Target, a DUF4913 domain-containing protein from Rhodococcus: MGKGSEDLPAPAFTRLEDFVQHYLCEVVNRKIGPQPSHGLAWDARWWRHSEVVARLTALWWAFEDVRASADDPSAMSNWWIRHCDPHLRVLRDGETGPMSHATDDGTWLGHGELDAGHPPEGWTRPSRLTP

Starting minibinder: HHSSGSSPETRERLAELAEAADELEELMERYERGPEGEGAAELDRRIRSVMRRVRPLMEAIPEDDLLAFLARLFQ

Computed backbone of the complex, before any changes:
């Protein structure tokens, strides 16, 4: 019987910080980069970075949904491959990632916002792709 | 000064996601603090129902729009 929604488990985590601290960071054992002498790719103060929070929230919500998919034994593997790995590739990038200049002592406060101008008067979004 | 980003369809889906996110936050907060029993079972059913609505919205919303929305939850 494929009516898993009525038999789904309670949420594992009711707050983002618990998902991050008690699942993601405990499970991910990959090298994050050299300690302070070479820069870090992960900031212990991850909540300072809006892109990090956005990506981790998406991961957390997908995680809770996948855990509720009792009739799909591949759902958690798909979560890793389709959601977790792609986000972690961005989050942990030591050159371009949102936490790429993290310091062990927390003195780096994050990258600045992207600078955006305003389009000129009369600009409209292209309605067709270029040839 | 215009808001010219997302398509009408994306804006509607983001509005639905915002409603679902508010409901999910409230339900998870009550689950964390509430006593167990029949109330807990009802909260669980409601949370599961909201998550089933959230999944297709997350899949249908372009990634950049979804991430921008989620970033605002913590601004």
């Amino acid at each position: 019987m494929g009516k898993g929604s009525e038999d789904l488990p309670a949420p594992a985590f009711t707050r983002l910080e618990d998902f991050v601290q008690h699942y993601l960071c405990e499970v991910v054992n990959r090298k994050i980069g050299p300690q302070p002498s070479h820069g870090l790719a992960w900031d212990a103060r991850w909540w300072r970075h809006s892109e990090v929070v956005a990506r981790l929230t998406a991961l957390w919500w997908a995680f809770e949904d996948v855990r509720a998919s009792a009739d799909d034994p591949s759902a958690m593997s798909n979560w890793w491959i389709r959601h977790c790995d792609p986000h972690l590739r961005v989050l942990r990038d030591g050159e371009t990632g949102p936490m790429s200049h993290a310091t062990d002592d927390g003195t780096w406060l994050g990258h600045g916002e992207l600078d955006a101008g305003h389009p000129p008067e009369g600009w409209t979004r292209p309605s067709r792709l270029t040839p | 000064h215009h808001s010219s980003g997302s398509s009408p369809e994306t804006r509607e889906r983001l509005a639905e996601l915002a409603e679902a996110a508010d409901e999910l936050e409230e339900l998870m907060e009550r689950y964390e603090r509430g006593p167990e029993g029949e109330g807990a079972a009802e909260l669980d059913r409601r949370i599961r129902s909201v998550m089933r609505r959230v999944r297709p919205l997350m899949e249908a919303i372009p990634e950049d729009d979804l991430l921008a929305f989620l970033a605002r939850l913590f601004q």

The structures and binding effects described here were all computed, and none was measured.

## Mutant 1: R52T + L67W + A71N

In the binder's third helix, L67 packed against target A54 and R55, while A71 grazed target S50 and A54. R52, in the second helix, had no steady partner. Predicted affinity fell, and the complex could not be modelled reliably. The bulky tryptophan or polar asparagine may have disturbed the packing, but neither was tested alone.

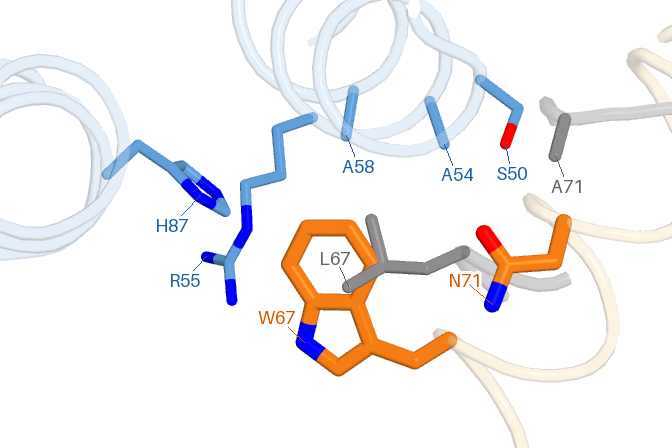
L67W and A71N near target S50, A54 and R55, with old side chains gray, new ones orange and target residues blue. Only one of the repeated predictions is pictured each time, with dashes for its possible hydrogen bonds; only those that persist from model to model count as bonds in the text.

## Mutant 2: L70K

L70, in the third helix, lay against target A54, A58 and W61. With lysine there, predicted affinity fell. No dependable binding arrangement emerged, probably because this nonpolar patch offered nothing to compensate for burying a charge.

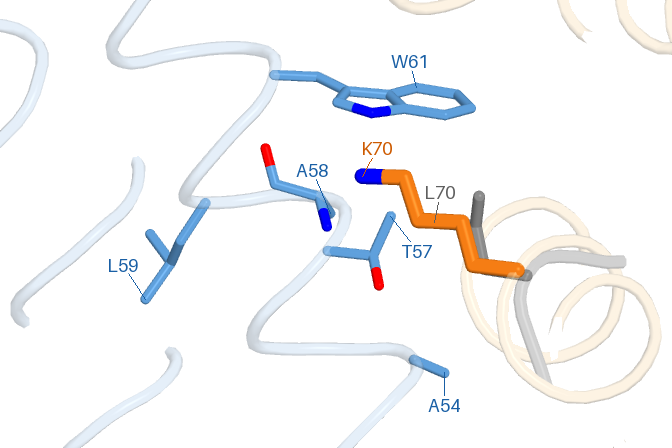
L70K, overlaid on the earlier pose, near target A54, A58 and W61.

## Mutant 3: R52T

This edit changed only binder R52, which lacked a lasting target contact. Predicted affinity held steady, and the starting sequence remained the working design. T52 found no partner either, though L70 added a contact with target T57. This suggested that the loss in mutant 1 came from L67W, A71N or both.

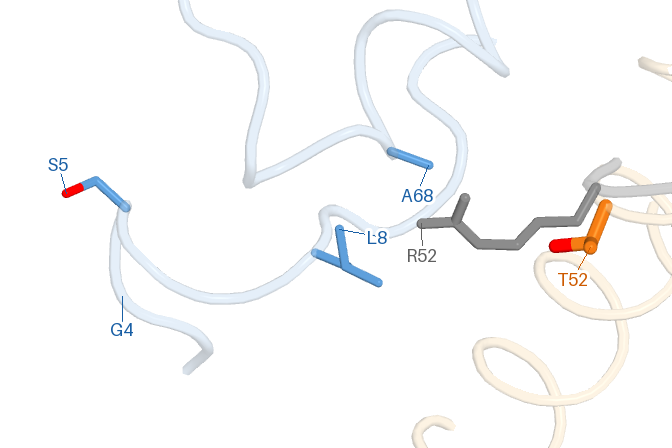
R52T near target S5, L8 and A68.

## Mutant 4: E32P

E32, in the first helix, packed against and hydrogen-bonded to target T14 and formed a salt bridge with target R15. Proline lowered predicted affinity and left the binder's placement uncertain. It can make neither polar interaction and tends to break helices, so either effect could have been responsible.

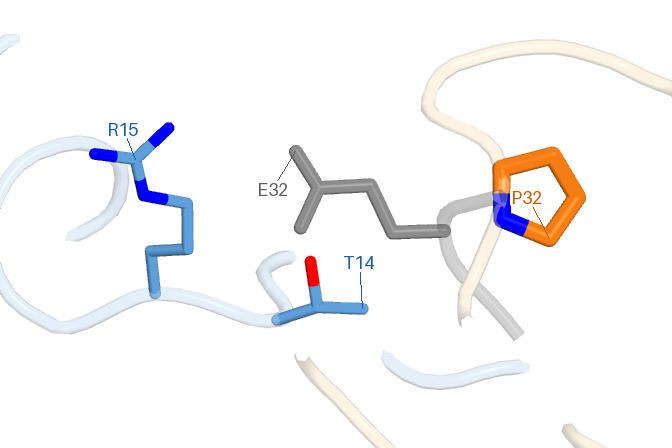
E32P beside target T14 and R15.

## Mutant 5: H1S

H1, at the binder's N-terminus, had no stable contact with the target. The edit left predicted affinity essentially unchanged and was not kept. Serine likewise stayed clear of the interface.

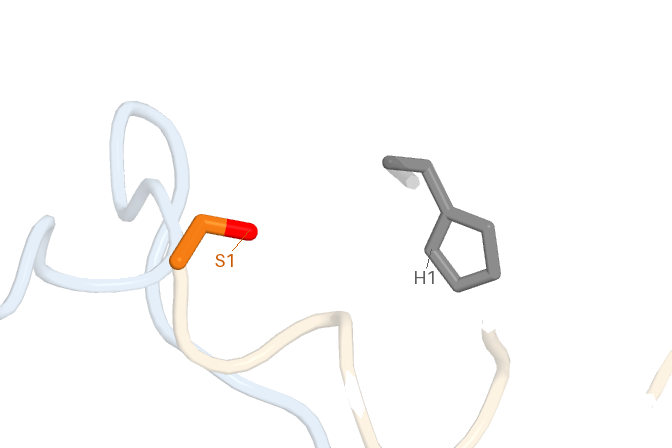
H1S, with the old binder overlaid on the new pose and no target residue close enough to draw.

## Mutant 6: R52K + R55Y + L73H

Binder R55, in the second helix, formed a salt bridge with target D65, and L73, in the third, packed on target W61. R52 had no regular partner. Predicted affinity fell, with no trustworthy model of the complex. Tyrosine's bulk or histidine's polarity beside W61 might have been the cause, but the edits could not be separated.

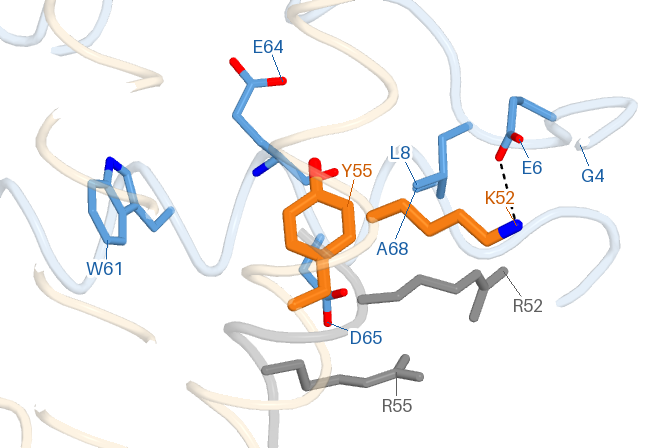
R55Y and R52K near target W61, E64 and D65.

## Mutant 7: V54Y

V54, in the binder's second helix, only brushed target W61. A fall in predicted affinity followed, and the binding geometry became uncertain. The space beside the tryptophan may have been too tight for tyrosine.

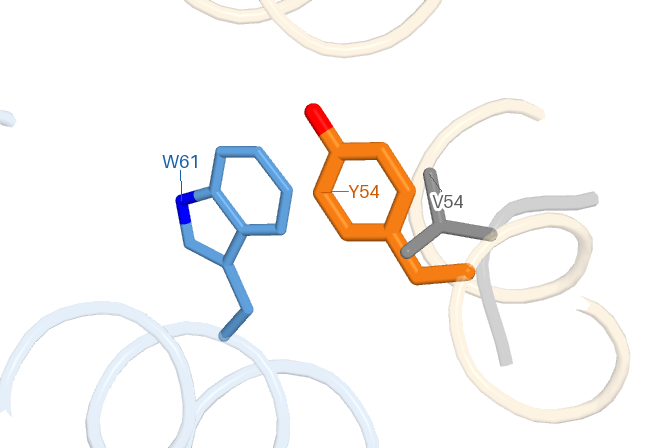
V54Y beside target W61.

## Mutant 8: D44N

D44, in the second helix, lightly touched the target loop from L8 to P11. Predicted affinity rose, and this mutant became the working design. N44 hydrogen-bonded to the backbone of target L8 and P9, while binder M28 traded its contact with target W60 for P11. Unlike aspartate, asparagine can donate hydrogen bonds to backbone carbonyls, which likely explained the gain.

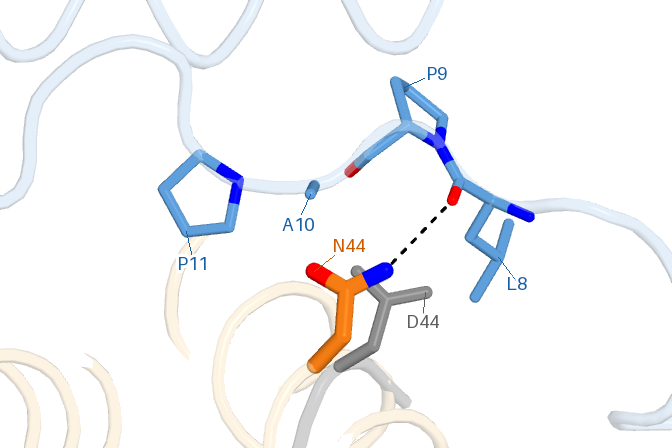
D44N against target L8, P9, A10 and P11.

## Mutant 9: L70F

Binder L70 still rested on target A54, A58 and W61. Phenylalanine brought predicted affinity down, although it kept those contacts and also reached target T57. The contacts did not explain the loss; perhaps the rigid ring fitted less well than leucine.

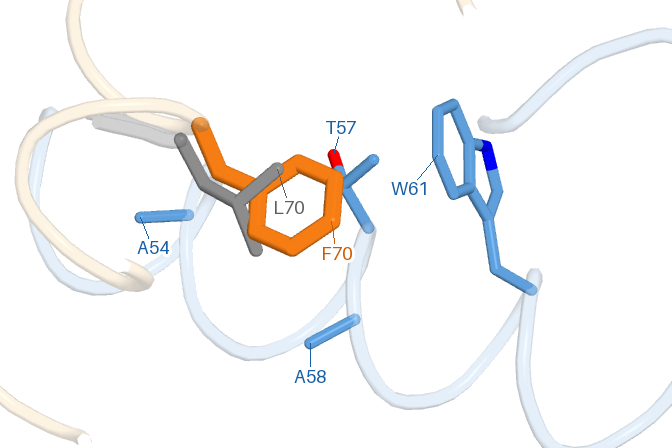
L70F against target A54, T57, A58 and W61.

## Mutant 10: S3G + L67I + F74A

In the binder's third helix, L67 touched target A54 and R55, and F74 touched target V53 and T57. S3, in the N-terminal tail, had no steady contact. Predicted affinity rose, and all three edits entered the working design.

I67 retained only target R55, A74 met target S50 and V53, and G3 remained free. Binder L73 lost its contact with target W61. A smaller residue at 74 may have let the helix settle better, but the contacts gave no clear explanation and no edit could be credited individually.

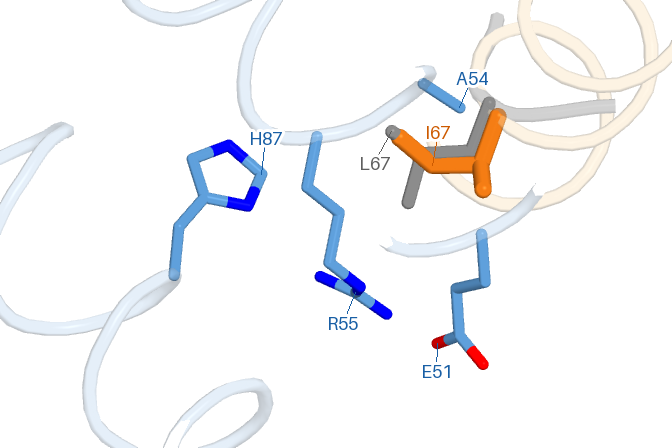
L67I near target E51, A54, R55 and H87.

## Mutant 11: R55M

Binder R55 both packed on target D65 and paired with its charge. Predicted affinity barely moved, so arginine stayed. M55 gave up the salt bridge but packed on target A62 and D65. Either the added packing made up the difference or the salt bridge contributed little.

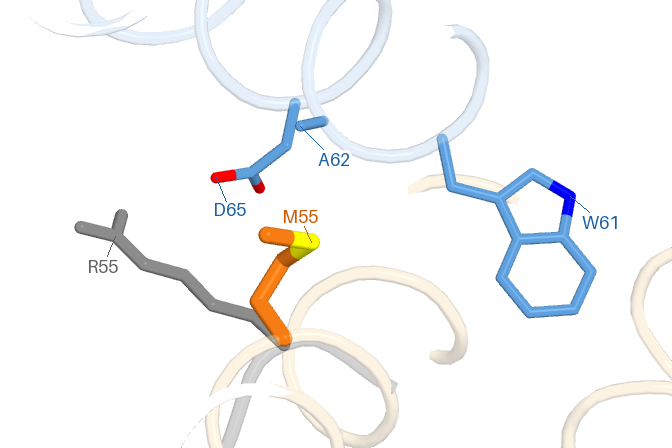
R55M near target W61, A62 and D65.

## Mutant 12: L70E

The leucine replaced here covered target A54, A58 and W61. Predicted affinity fell sharply, and no convincing complex was found. Burying a carboxylate on this patch was probably costly. Since lysine and phenylalanine had also lost ground, the site seemed to select for shape as well as nonpolar character.

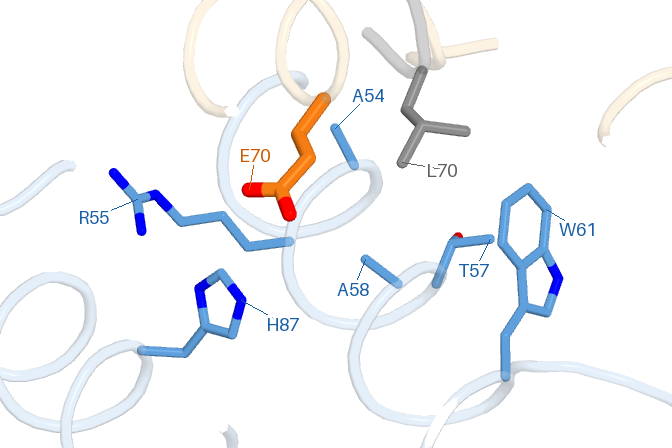
L70E near target A54, A58 and W61.

## Mutant 13: R45L + R48D + R55K

Along the binder's second helix, R45 touched target S5, and R55 paired with target D65. R48 packed on target L8 and A68 and hydrogen-bonded to the backbone of target P9 and E64, though it sat near the like charge of target R67. Together the edits lowered predicted affinity.

L45 touched target S5 and L8, K55 kept the salt bridge, and D48 retained only target L8. Binder Y31 gained target A10, while M51 lost target E64. The loss of R48's backbone hydrogen bonds was a plausible cause, though that edit was not isolated.

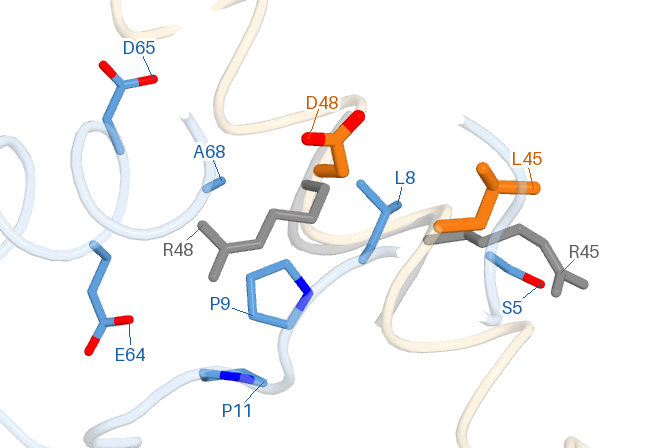
R48D and R45L near target S5, L8, P9, E64 and A68.

## Mutant 14: A71K

A71, in the third helix, packed on target S50. Predicted affinity fell with lysine in its place. K71 reached target E51 and A54 as well, but formed no salt bridge. A long, charged side chain may have crowded a spot better suited to a small one.

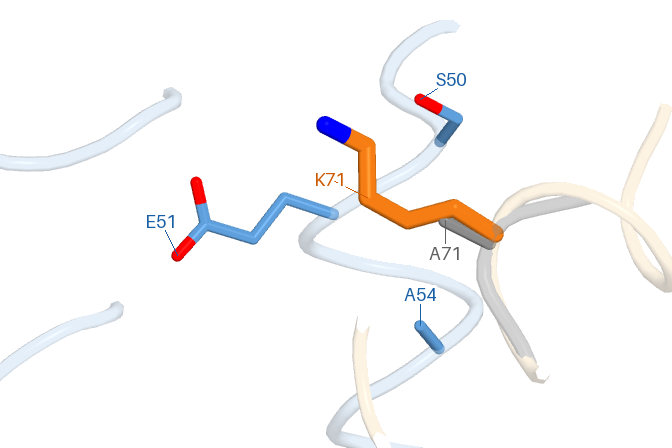
A71K against target S50, E51 and A54.

## Mutant 15: L17F + L24N + A74E

In the binder's first helix, L17 grazed target W61 and L24 packed on it. A74, in the third, met target S50 and V53. The result was a steep fall in predicted affinity, with no reliable placement of the binder. N24 and E74 both put polar groups at nonpolar contacts, and F17 added bulk, so any of them could have contributed.

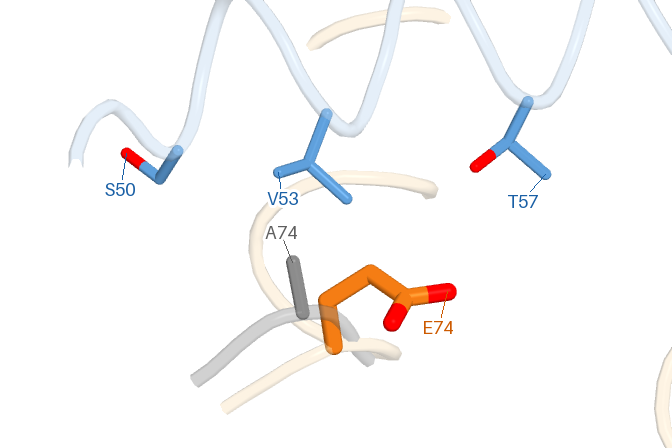
A74E near target S50, V53 and T57.

## Mutant 16: Q75L

Q75, the binder's last residue, made glancing contact with target S50. Predicted affinity stayed level, and the edit was set aside. Leucine touched S50 just as lightly, apparently too peripheral to matter.

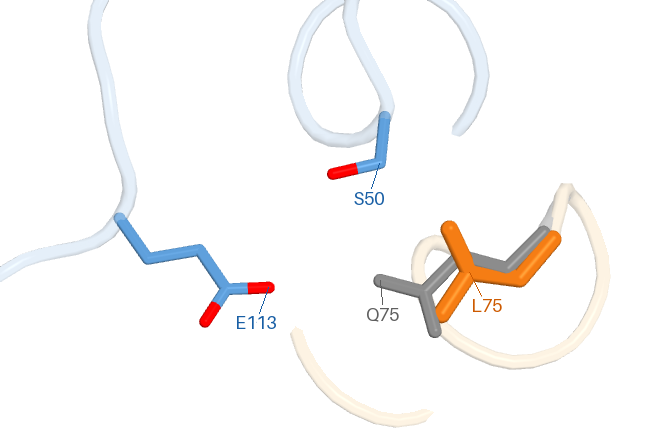
Q75L near target S50 and E113.

## Mutant 17: M51F

M51, in the second helix, packed on target W61 and E64. Predicted affinity rose substantially, making this mutant the working design. F51 kept both contacts and added target D65. In the binder's first helix, Y31 gained target A10, and E32 regained its packing and hydrogen bond with target T14. The aromatic ring probably filled the space beside W61 better than flexible methionine, and may have steadied the neighboring contacts.

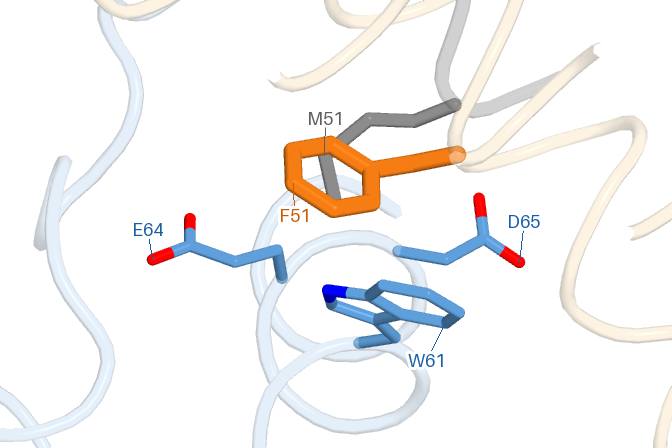
M51F against target W61, E64 and D65.

## Mutant 18: E16Q + M28L + R52H

Binder M28, in the first helix, packed on target P11 and T14. R52 skimmed target D65, and E16 had no steady partner. No appreciable change in predicted affinity resulted, and the edits were not kept.

L28 added target W60, H52 packed on and hydrogen-bonded to target D65, and Q16 remained free. However, binder N44 lost its hydrogen bond to the backbone of target L8, so gains and losses may have cancelled.

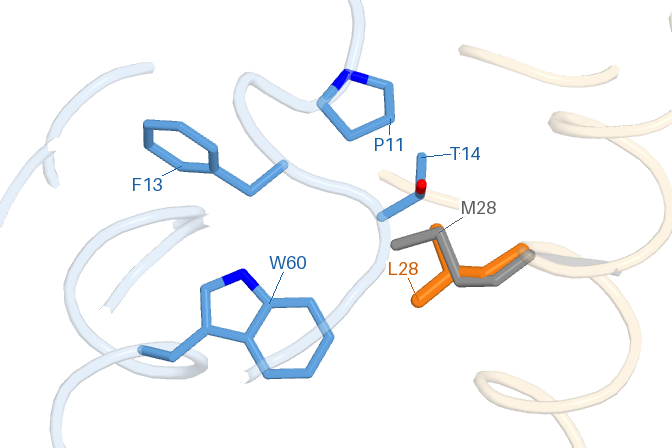
M28L near target P11, F13, T14 and W60.

## Final design and target preferences

The best design was mutant 17, carrying S3G + D44N + M51F + L67I + F74A. Its predicted affinity was far above that of the start, and its interface was modelled with confidence.

Final sequence: HHGSGSSPETRERLAELAEAADELEELMERYERGPEGEGAAELNRRIRSVFRRVRPLMEAIPEDDLIAFLARLAQ

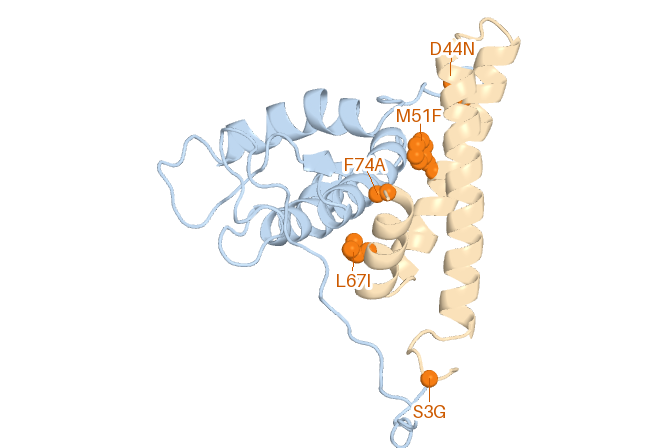
The final complex, with the target pale blue, the binder pale orange and the changed side chains as orange spheres.

The predictions favored a well-fitted nonpolar surface around target W61, supplied by binder A21, L24, F51, V54, M58 and L70. Size mattered by position: an aromatic ring helped at 51, whereas valine did better than tyrosine at 54, and leucine better than phenylalanine at 70. Small residues appeared to suit 71 and 74, facing target S50 and V53, although the evidence for 74 came only from combined edits.

Along the target's N-terminal loop, the predictions favored a neutral hydrogen-bond donor at binder 44 and glutamate over proline at 32, beside target T14 and R15. Binder M28, Y31 and I47 covered target P11, and R48 seemed worth keeping for its reach to the target backbone. At binder 55, arginine and methionine served about equally beside target D65.

The changes to avoid, by these predictions, were either charge at binder 70, lysine at 71, proline at 32 and large rings at 54 or 70. Single edits at the chain ends or at 52 made little difference, and extra contacts did not by themselves raise predicted affinity.